# Reading a nanobody interface on ribonuclease VapC

An aspartate sits beside a cluster of leucines on ribonuclease VapC from Spirosoma, placing a negative charge at the edge of a greasy, largely helical surface. This is the target site for a 123-residue nanobody. All structures and changes in binding described here are computed, and none has been checked by experiment.

Target sequence: MTNPSGLFVDTNALIRLLEGDELVITLLSDRLVYASVITEMEMQCKANQPTEERKLIKSLLNDCIIIELTPQVKLEAIKIRRTTRMKLMDSIVAASARFHGLPIVTGDNAFERVAHLDLILLPPR

Starting nanobody: QVQLQESGGGLVQAGGSLRLTCALSERINFLRAMGWFRQPPGKEREFVASLSWVDGSTHYTDSVKGRFTISRDNAENTLYLQMNSLKTEDTAVYYCAAAVGFPGIDEEDYNYWGQGTQVTVSS

Structure prediction before any mutation:
Amino acid sequence: MTNPSGLFVDTNALIRLLEGDELVITLLSDRLVYASVITEMEMQCKANQPTEERKLIKSLLNDCIIIELTPQVKLEAIKIRRTTRMKLMDSIVAASARFHGLPIVTGDNAFERVAHLDLILLPPR
Amino acid sequence: QVQLQESGGGLVQAGGSLRLTCALSERINFLRAMGWFRQPPGKEREFVASLSWVDGSTHYTDSVKGRFTISRDNAENTLYLQMNSLKTEDTAVYYCAAAVGFPGIDEEDYNYWGQGTQVTVSS
């Protein structure tokens, strides 16, 4: 069960947080932050990442609530993929947020195509 | 609203010691590091020391190495700067700062700041 006051973030939003983006820092400062298992994996898959950066990323992910790829999220992702033609990984991200009723914070306007998804679209840097 | 509150500043003779304290008013979401900066009279604010909230590692500017020690309490709500063997050059307003992104030695890496505490070292 998720906190109604929480925000869901995609991979790019978390990268912007690590890079000191003031808008993202302010937006997330007093909220529970949720992310997909896709984001958890994506942030840790970069080859040749310095050890200090890897520690910071693990610490960041530990501060997030990770939404697992449950049967319910999988069904939601299939629906989103079929109706929007989004890439499968993006459909899983959107499904994780929509199924749990969480607004998604993202810089990617492709999520605008997802019906009934509360969207907080970040301006370009 | 997160607030950082410095205390422990004052007047001390060269060769003396002071301990600065920085209290956090509340938990900082995604805290990665805290540090101390200082602004000498008529000069720009400069990095002094940092402590990683991730692995406890420390970094010091060259002019304070071996004399200053940054630390935190077990409850992780208080940051300290132990300043030994003080020199007149250490006279400055000292600021506590917190970073939620990649921490470094630049002011722009730090997102929360205290109001500062005056340290004056007399000869």

Numbering runs sequentially along each chain, with no antibody scheme. Mutations are always in the binder, and each variant is made from the best design so far, the incumbent.

## Variant 1

Does changing aspartate 55 to isoleucine, valine 100 to threonine and proline 103 to alanine weaken or strengthen the association? It is predicted to weaken it greatly.

In the incumbent, Asp55 in the CDR2 loop forms a salt bridge with target Lys55, while Val100 and Pro103 in CDR3 rest against target Ile25 and Leu56. The variant has no reliable pose, perhaps because it gives up a charge pair and hydrophobic surface together.

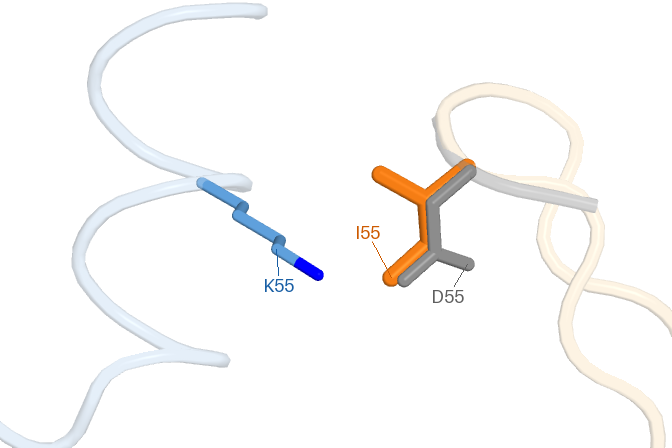
Aspartate 55 to isoleucine near target Lys55, overlaid on the earlier pose, with the old side chain gray, the new one orange and the target blue. Throughout, dashed lines are the polar contacts of just the one model drawn; only those that persist from model to model count as bonds in the text.

## Variant 2

Would changing arginine 32 to asparagine, phenylalanine 102 to arginine and aspartate 109 to tyrosine give you a better binder? Yes, the prediction is a better binder, and it becomes the incumbent.

Arg102 keeps the backbone hydrogen bond to target Leu18 and the packing against Leu18 and Leu56, loses contact with Glu19, and adds a salt bridge to Glu53. Its long stem and charged tip plausibly suit this mixed surface. Asn32 retains only target Leu56, giving up Ser59, Leu60 and a salt bridge to Asp63, while the binder's Phe30 gains target Leu28 and Cys64. Position 109 makes no lasting contact either way. No single mutation can take the credit.

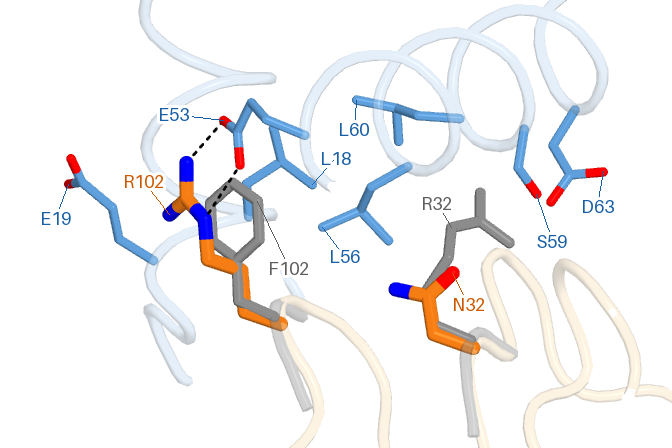
Phenylalanine 102 to arginine and arginine 32 to asparagine, with target Leu18, Glu53, Leu56 and Asp63.

## Variant 3

Would a variant taking leucine 31 to valine, valine 54 to isoleucine and isoleucine 105 to methionine outcompete the incumbent? No, it is expected to lose.

Ile54 stays against target Lys55 but trades Ser59 for Leu56. Val31 grazes target Asp63, and position 105 remains off the interface. Although the binder's Asn111 and Tyr112 gain contacts, its Asp55 loses the salt bridge and its Asn32 leaves target Leu56. This mixed exchange does not clearly explain the decline.

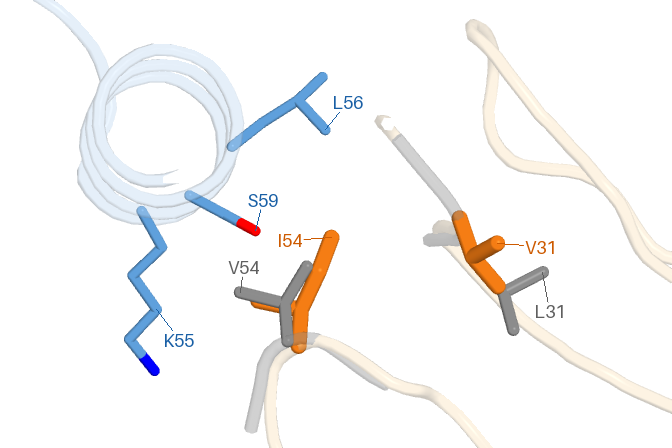
Valine 54 to isoleucine and leucine 31 to valine, with target Lys55, Leu56 and Ser59.

## Variant 4

If you changed valine 100 to alanine, glycine 101 to phenylalanine and arginine 102 to tyrosine, would the binder be stronger or weaker? Much weaker, by prediction.

No dependable complex emerges. Alanine offers less surface than Val100 lays against target Leu17 and Ile25, and tyrosine cannot replace the salt bridge to target Glu53. Gly101 just brushes target Leu17 and Leu18, so a ring there may lack room.

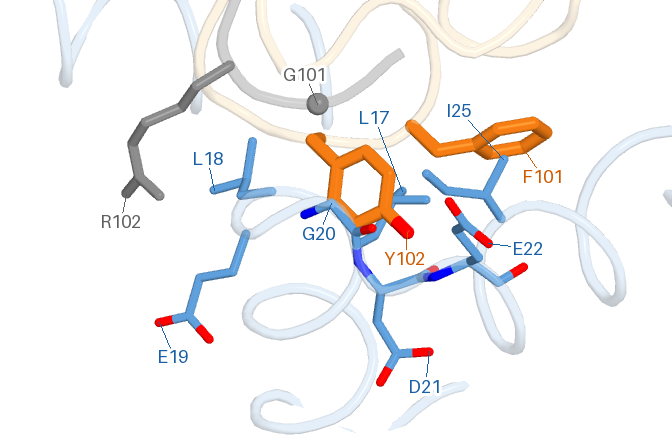
Arginine 102 to tyrosine and glycine 101 to phenylalanine, overlaid on the earlier pose near target Leu17, Leu18 and Glu19.

## Variant 5

Does mutating phenylalanine 30 to methionine, aspartate 55 to serine, glycine 101 to glutamate and asparagine 111 to aspartate leave binding unchanged? No, computed binding falls sharply.

The incumbent's Phe30, in CDR1, nestles among target Leu17, Leu28, Val33, Leu60, Asp63 and Cys64, a pocket that flexible methionine may fill less well. The variant also removes the charged partner of target Lys55 and puts acids near target Leu18 and Ile25. Its own pose is uncertain.

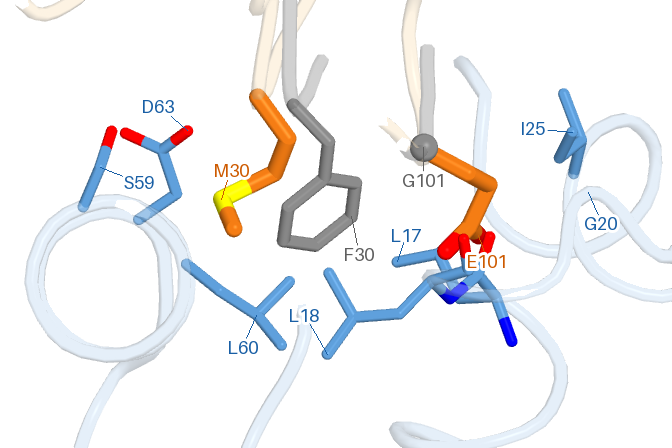
Phenylalanine 30 to methionine and glycine 101 to glutamate, overlaid on the earlier pose near target Leu17, Leu18 and Leu60.

## Variant 6

Is the association weakened or strengthened by changing arginine 27 to leucine, valine 54 to phenylalanine and glycine 101 to arginine? The modelled association is greatly weakened.

Leucine cannot keep Arg27's salt bridge with target Asp63. The larger side chains may crowd target Lys55 and Ser59, where Val54 sits, and the leucines beside Gly101, though there is no trustworthy pose to confirm this.

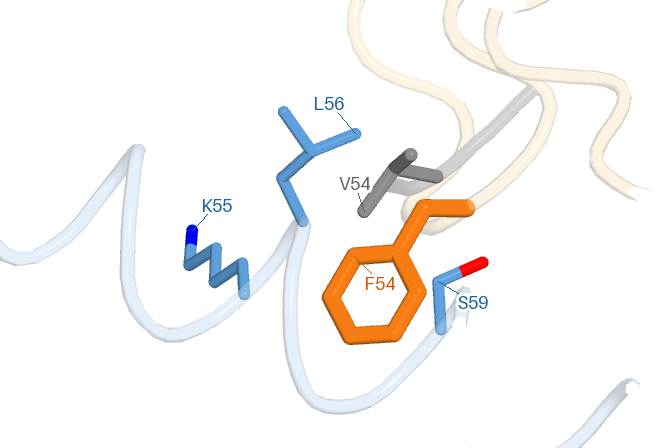
Valine 54 to phenylalanine, with target Lys55, Leu56 and Ser59.

## Variant 7

Would you get a better binder by changing phenylalanine 30 to leucine, asparagine 32 to serine and valine 100 to leucine? No, a far worse one is predicted.

Both leucines preserve hydrophobic character, yet the binder cannot be placed with confidence. Shape may matter in Phe30's pocket and where Val100 meets target Leu17 and Ile25. Serine may also fall short of target Leu56, which Asn32 reaches.

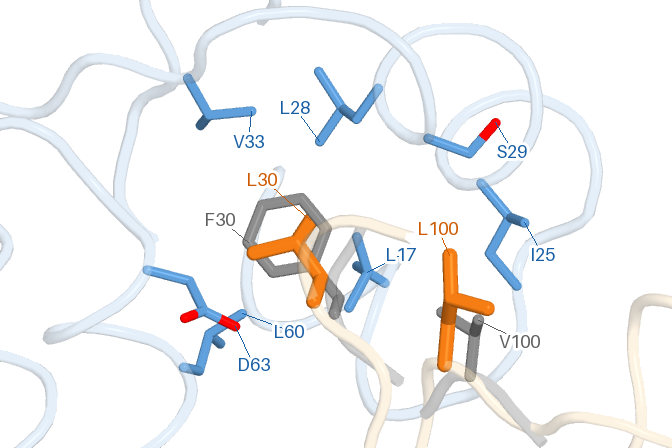
Phenylalanine 30 to leucine and valine 100 to leucine, with target Leu17, Ile25, Val33 and Leu60.

## Variant 8

Could changing asparagine 29 to glutamine, valine 54 to isoleucine and arginine 102 to leucine outcompete the incumbent? No, this variant is expected to lose badly.

The binder's Asn29 hydrogen-bonds to the backbone of target Leu28, Ser29 and Arg31. Glutamine carries the same amide one carbon farther out, which could spoil that geometry. Leu102 also lacks the charge to pair with target Glu53. Without a settled pose, Ile54's part is unclear.

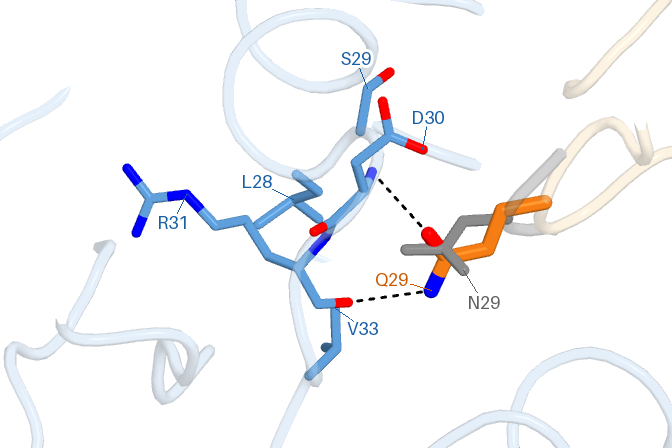
Asparagine 29 to glutamine, with target Leu28, Ser29 and Arg31.

## Variant 9

After changing asparagine 29 to tryptophan, phenylalanine 30 to glutamate and valine 54 to asparagine, would you call the binder stronger or weaker? Far weaker, according to the computation.

No convincing pose is found. Tryptophan probably disrupts Asn29's bonds to the target backbone, and glutamate would bury a charge in Phe30's greasy pocket. Asn54 also puts a polar group where valine leans on target Lys55 and Ser59.

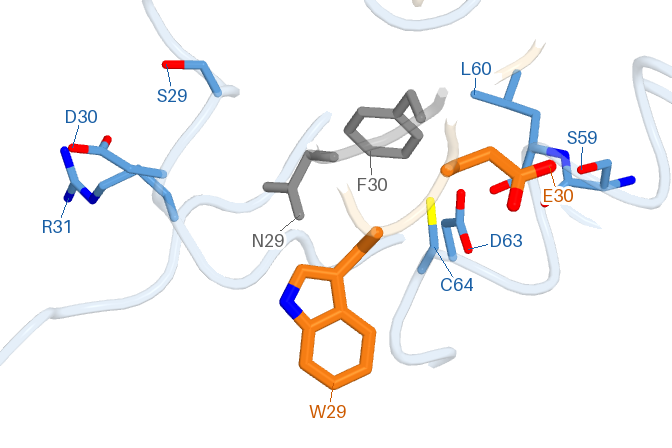
Phenylalanine 30 to glutamate and asparagine 29 to tryptophan, overlaid on the earlier pose near target Ser29, Leu60 and Asp63.

## Variant 10

Is binding unchanged on mutating arginine 27 to isoleucine, asparagine 29 to threonine, glycine 101 to histidine and tyrosine 112 to lysine? No, predicted binding drops steeply.

The binder loses the charge that pairs with target Asp63 and the amide that grips the target backbone. It also gains bulk near target Leu17 and a charge where Tyr112 skims target Ile25 and Ser29. Any of these could contribute, and the new contacts are unresolved.

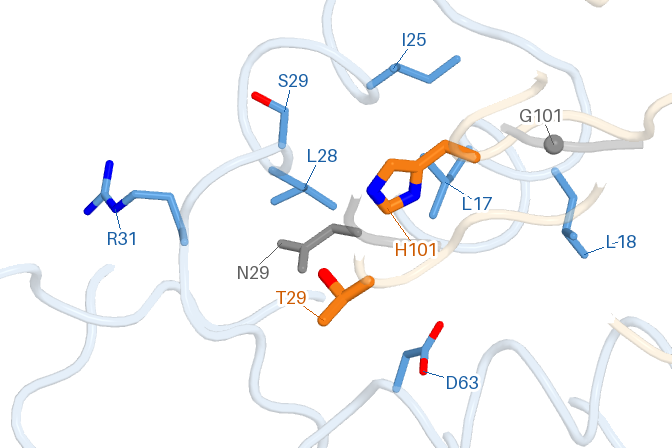
Asparagine 29 to threonine and glycine 101 to histidine, overlaid on the earlier pose near target Leu17, Leu28 and Ser29.

## Variant 11

Does changing asparagine 32 to arginine, arginine 102 to leucine and glutamate 107 to aspartate loosen or tighten the association? It is predicted to loosen it greatly.

Arg32 regains its salt bridge with target Asp63 and hydrogen-bonds to Ser59. Leu102 keeps the backbone bond to target Leu18 and contact with Leu56, but loses the Leu18 packing and Glu53 salt bridge. The binder's Asn29 loses a bond to target Ser29, and position 107 stays out of contact. The restored salt bridge apparently cannot offset the losses.

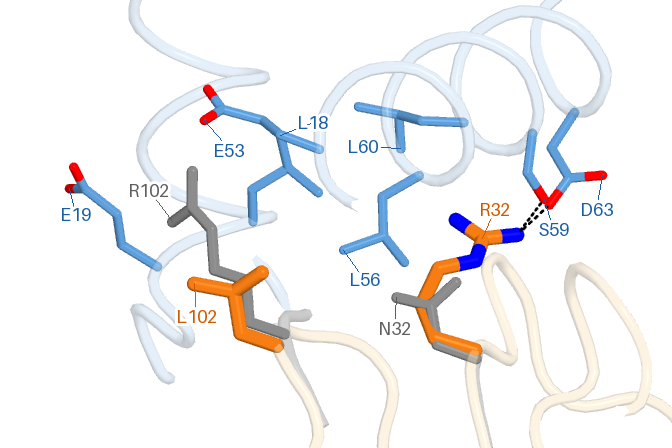
Asparagine 32 to arginine and arginine 102 to leucine, with target Leu18, Glu53, Ser59 and Asp63.

## Variant 12

Would ordering leucine 31 to valine, valine 54 to isoleucine, alanine 99 to leucine and aspartate 106 to glycine get you a better binder? Yes, a far better one by prediction, and it becomes the incumbent.

As in variant 3, Val31 grazes target Asp63, Ile54 trades target Ser59 for Leu56, and the binder's Asp55 salt bridge and Asn32 packing disappear. Here the binder's Gln1 and Arg27 also engage target Asp30, and its Val2 meets target Ser29. Arg102 loses its bond to target Leu18 and now lies against Glu19 and Gly20.

Variant 3 differs only in having Met105 and lacking Leu99 and Gly106. None of these steadily touches the target, so the reversal may reflect a change in CDR3's shape or flexibility.

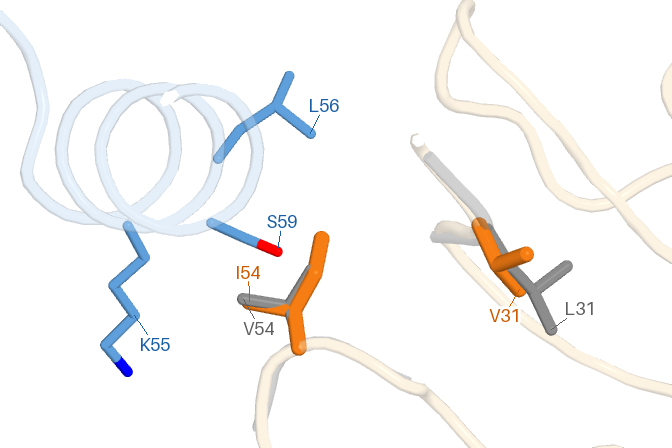
Valine 54 to isoleucine and leucine 31 to valine, beside target Lys55, Leu56 and Ser59.

## Variant 13

Would a variant taking arginine 27 to lysine, phenylalanine 30 to valine, valine 31 to isoleucine and glycine 101 to tyrosine beat the new incumbent to the target? No, it is expected to lose heavily.

Valine is probably too small for Phe30's pocket, and tyrosine may crowd target Leu17, Leu18 and Ile25. With no credible pose, the effects of replacing Arg27, which lies along target Asp30, Arg31 and Leu32, and the peripheral Val31 are unknown.

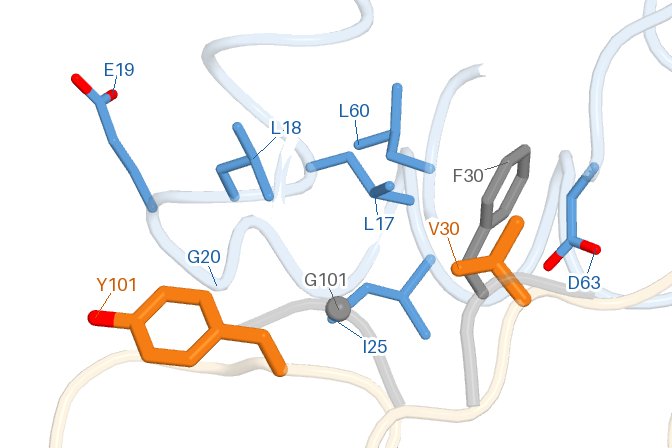
Phenylalanine 30 to valine and glycine 101 to tyrosine, overlaid on the earlier pose near target Leu17, Ile25 and Leu60.

## Variant 14

Is the binder stronger or weaker after changing asparagine 29 to threonine, valine 31 to isoleucine, arginine 102 to phenylalanine and proline 103 to tyrosine? It is computed to be much weaker.

The pose is again uncertain. Threonine may not reproduce Asn29's bonds to the target backbone, and replacing Pro103 removes a rigid ring from target Leu56. Phe102 is accommodated in the starting design, making it a less obvious suspect, while Val31 has little contact to lose.

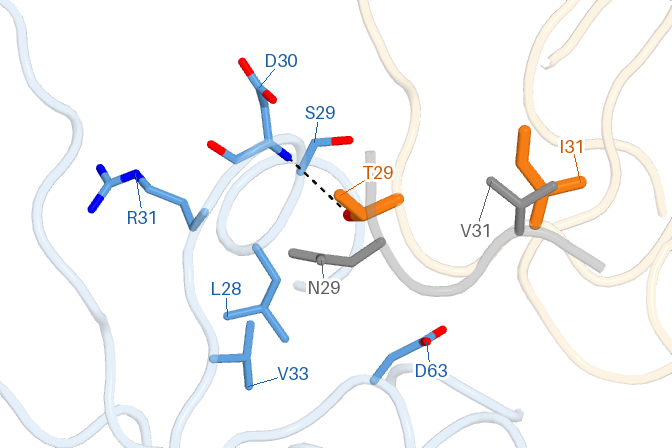
Asparagine 29 to threonine and valine 31 to isoleucine, with target Leu28, Ser29, Arg31 and Asp63.

## Variant 15

Does binding stay the same on changing glycine 101 to tyrosine, arginine 102 to glycine, asparagine 111 to arginine and tyrosine 112 to aspartate? No, modelled binding falls a long way.

The incumbent's Tyr112 covers target Ile25 and hydrogen-bonds to Ser29, a double role that aspartate is unlikely to fill. Gly102 has no side chain to offer target Glu19 and Gly20, while Tyr101 and Arg111 add bulk near target Ile25. No reliable pose separates these possibilities.

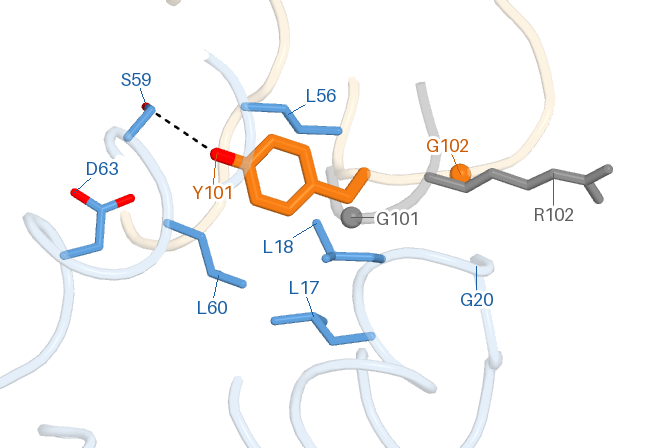
Glycine 101 to tyrosine and arginine 102 to glycine, overlaid on the earlier pose near target Leu17, Leu18, Gly20 and Leu56.

## What the target asks of a binder

The best design is variant 12, predicted to bind far better than the start. It carries Asn32, Arg102 and Tyr109 from variant 2, plus Val31, Ile54, Leu99 and Gly106.

Final nanobody: QVQLQESGGGLVQAGGSLRLTCALSERINFVNAMGWFRQPPGKEREFVASLSWIDGSTHYTDSVKGRFTISRDNAENTLYLQMNSLKTEDTAVYYCAALVGRPGIGEEYYNYWGQGTQVTVSS

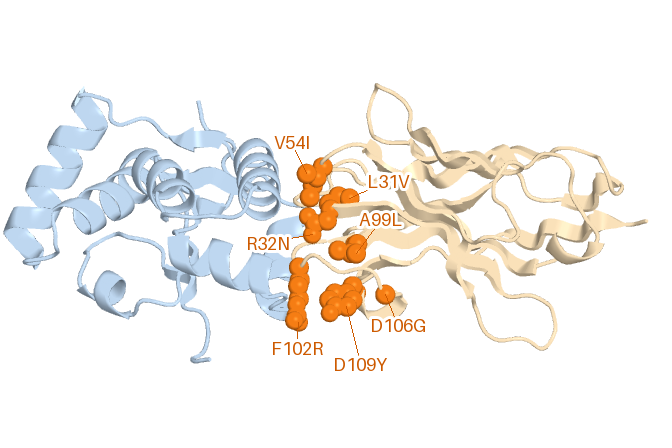
The final complex, with the target pale blue, the binder pale orange and side chains that differ from the start as orange spheres.

The predictions favor a CDR1 anchor, with a short amide at binder position 29 for the target backbone and a phenylalanine at 30 for the hydrophobic pocket. Around it, they favor compact nonpolar side chains: Val100 against target Ile25, and Ile54 and Pro103 against target Leu56. The binder's Arg27, Arg102 and Tyr112 line the rim with side chains that combine packing surface and polar ends. CDR3 residues outside the interface also appear to matter.

The predictions disfavor replacing the binder's Asn29, Phe30 or Val100, even conservatively, and putting large side chains at Gly101. Individual salt bridges seem more negotiable than the fit of these loops. Because every variant combines mutations, each of these preferences is an inference from recurring patterns.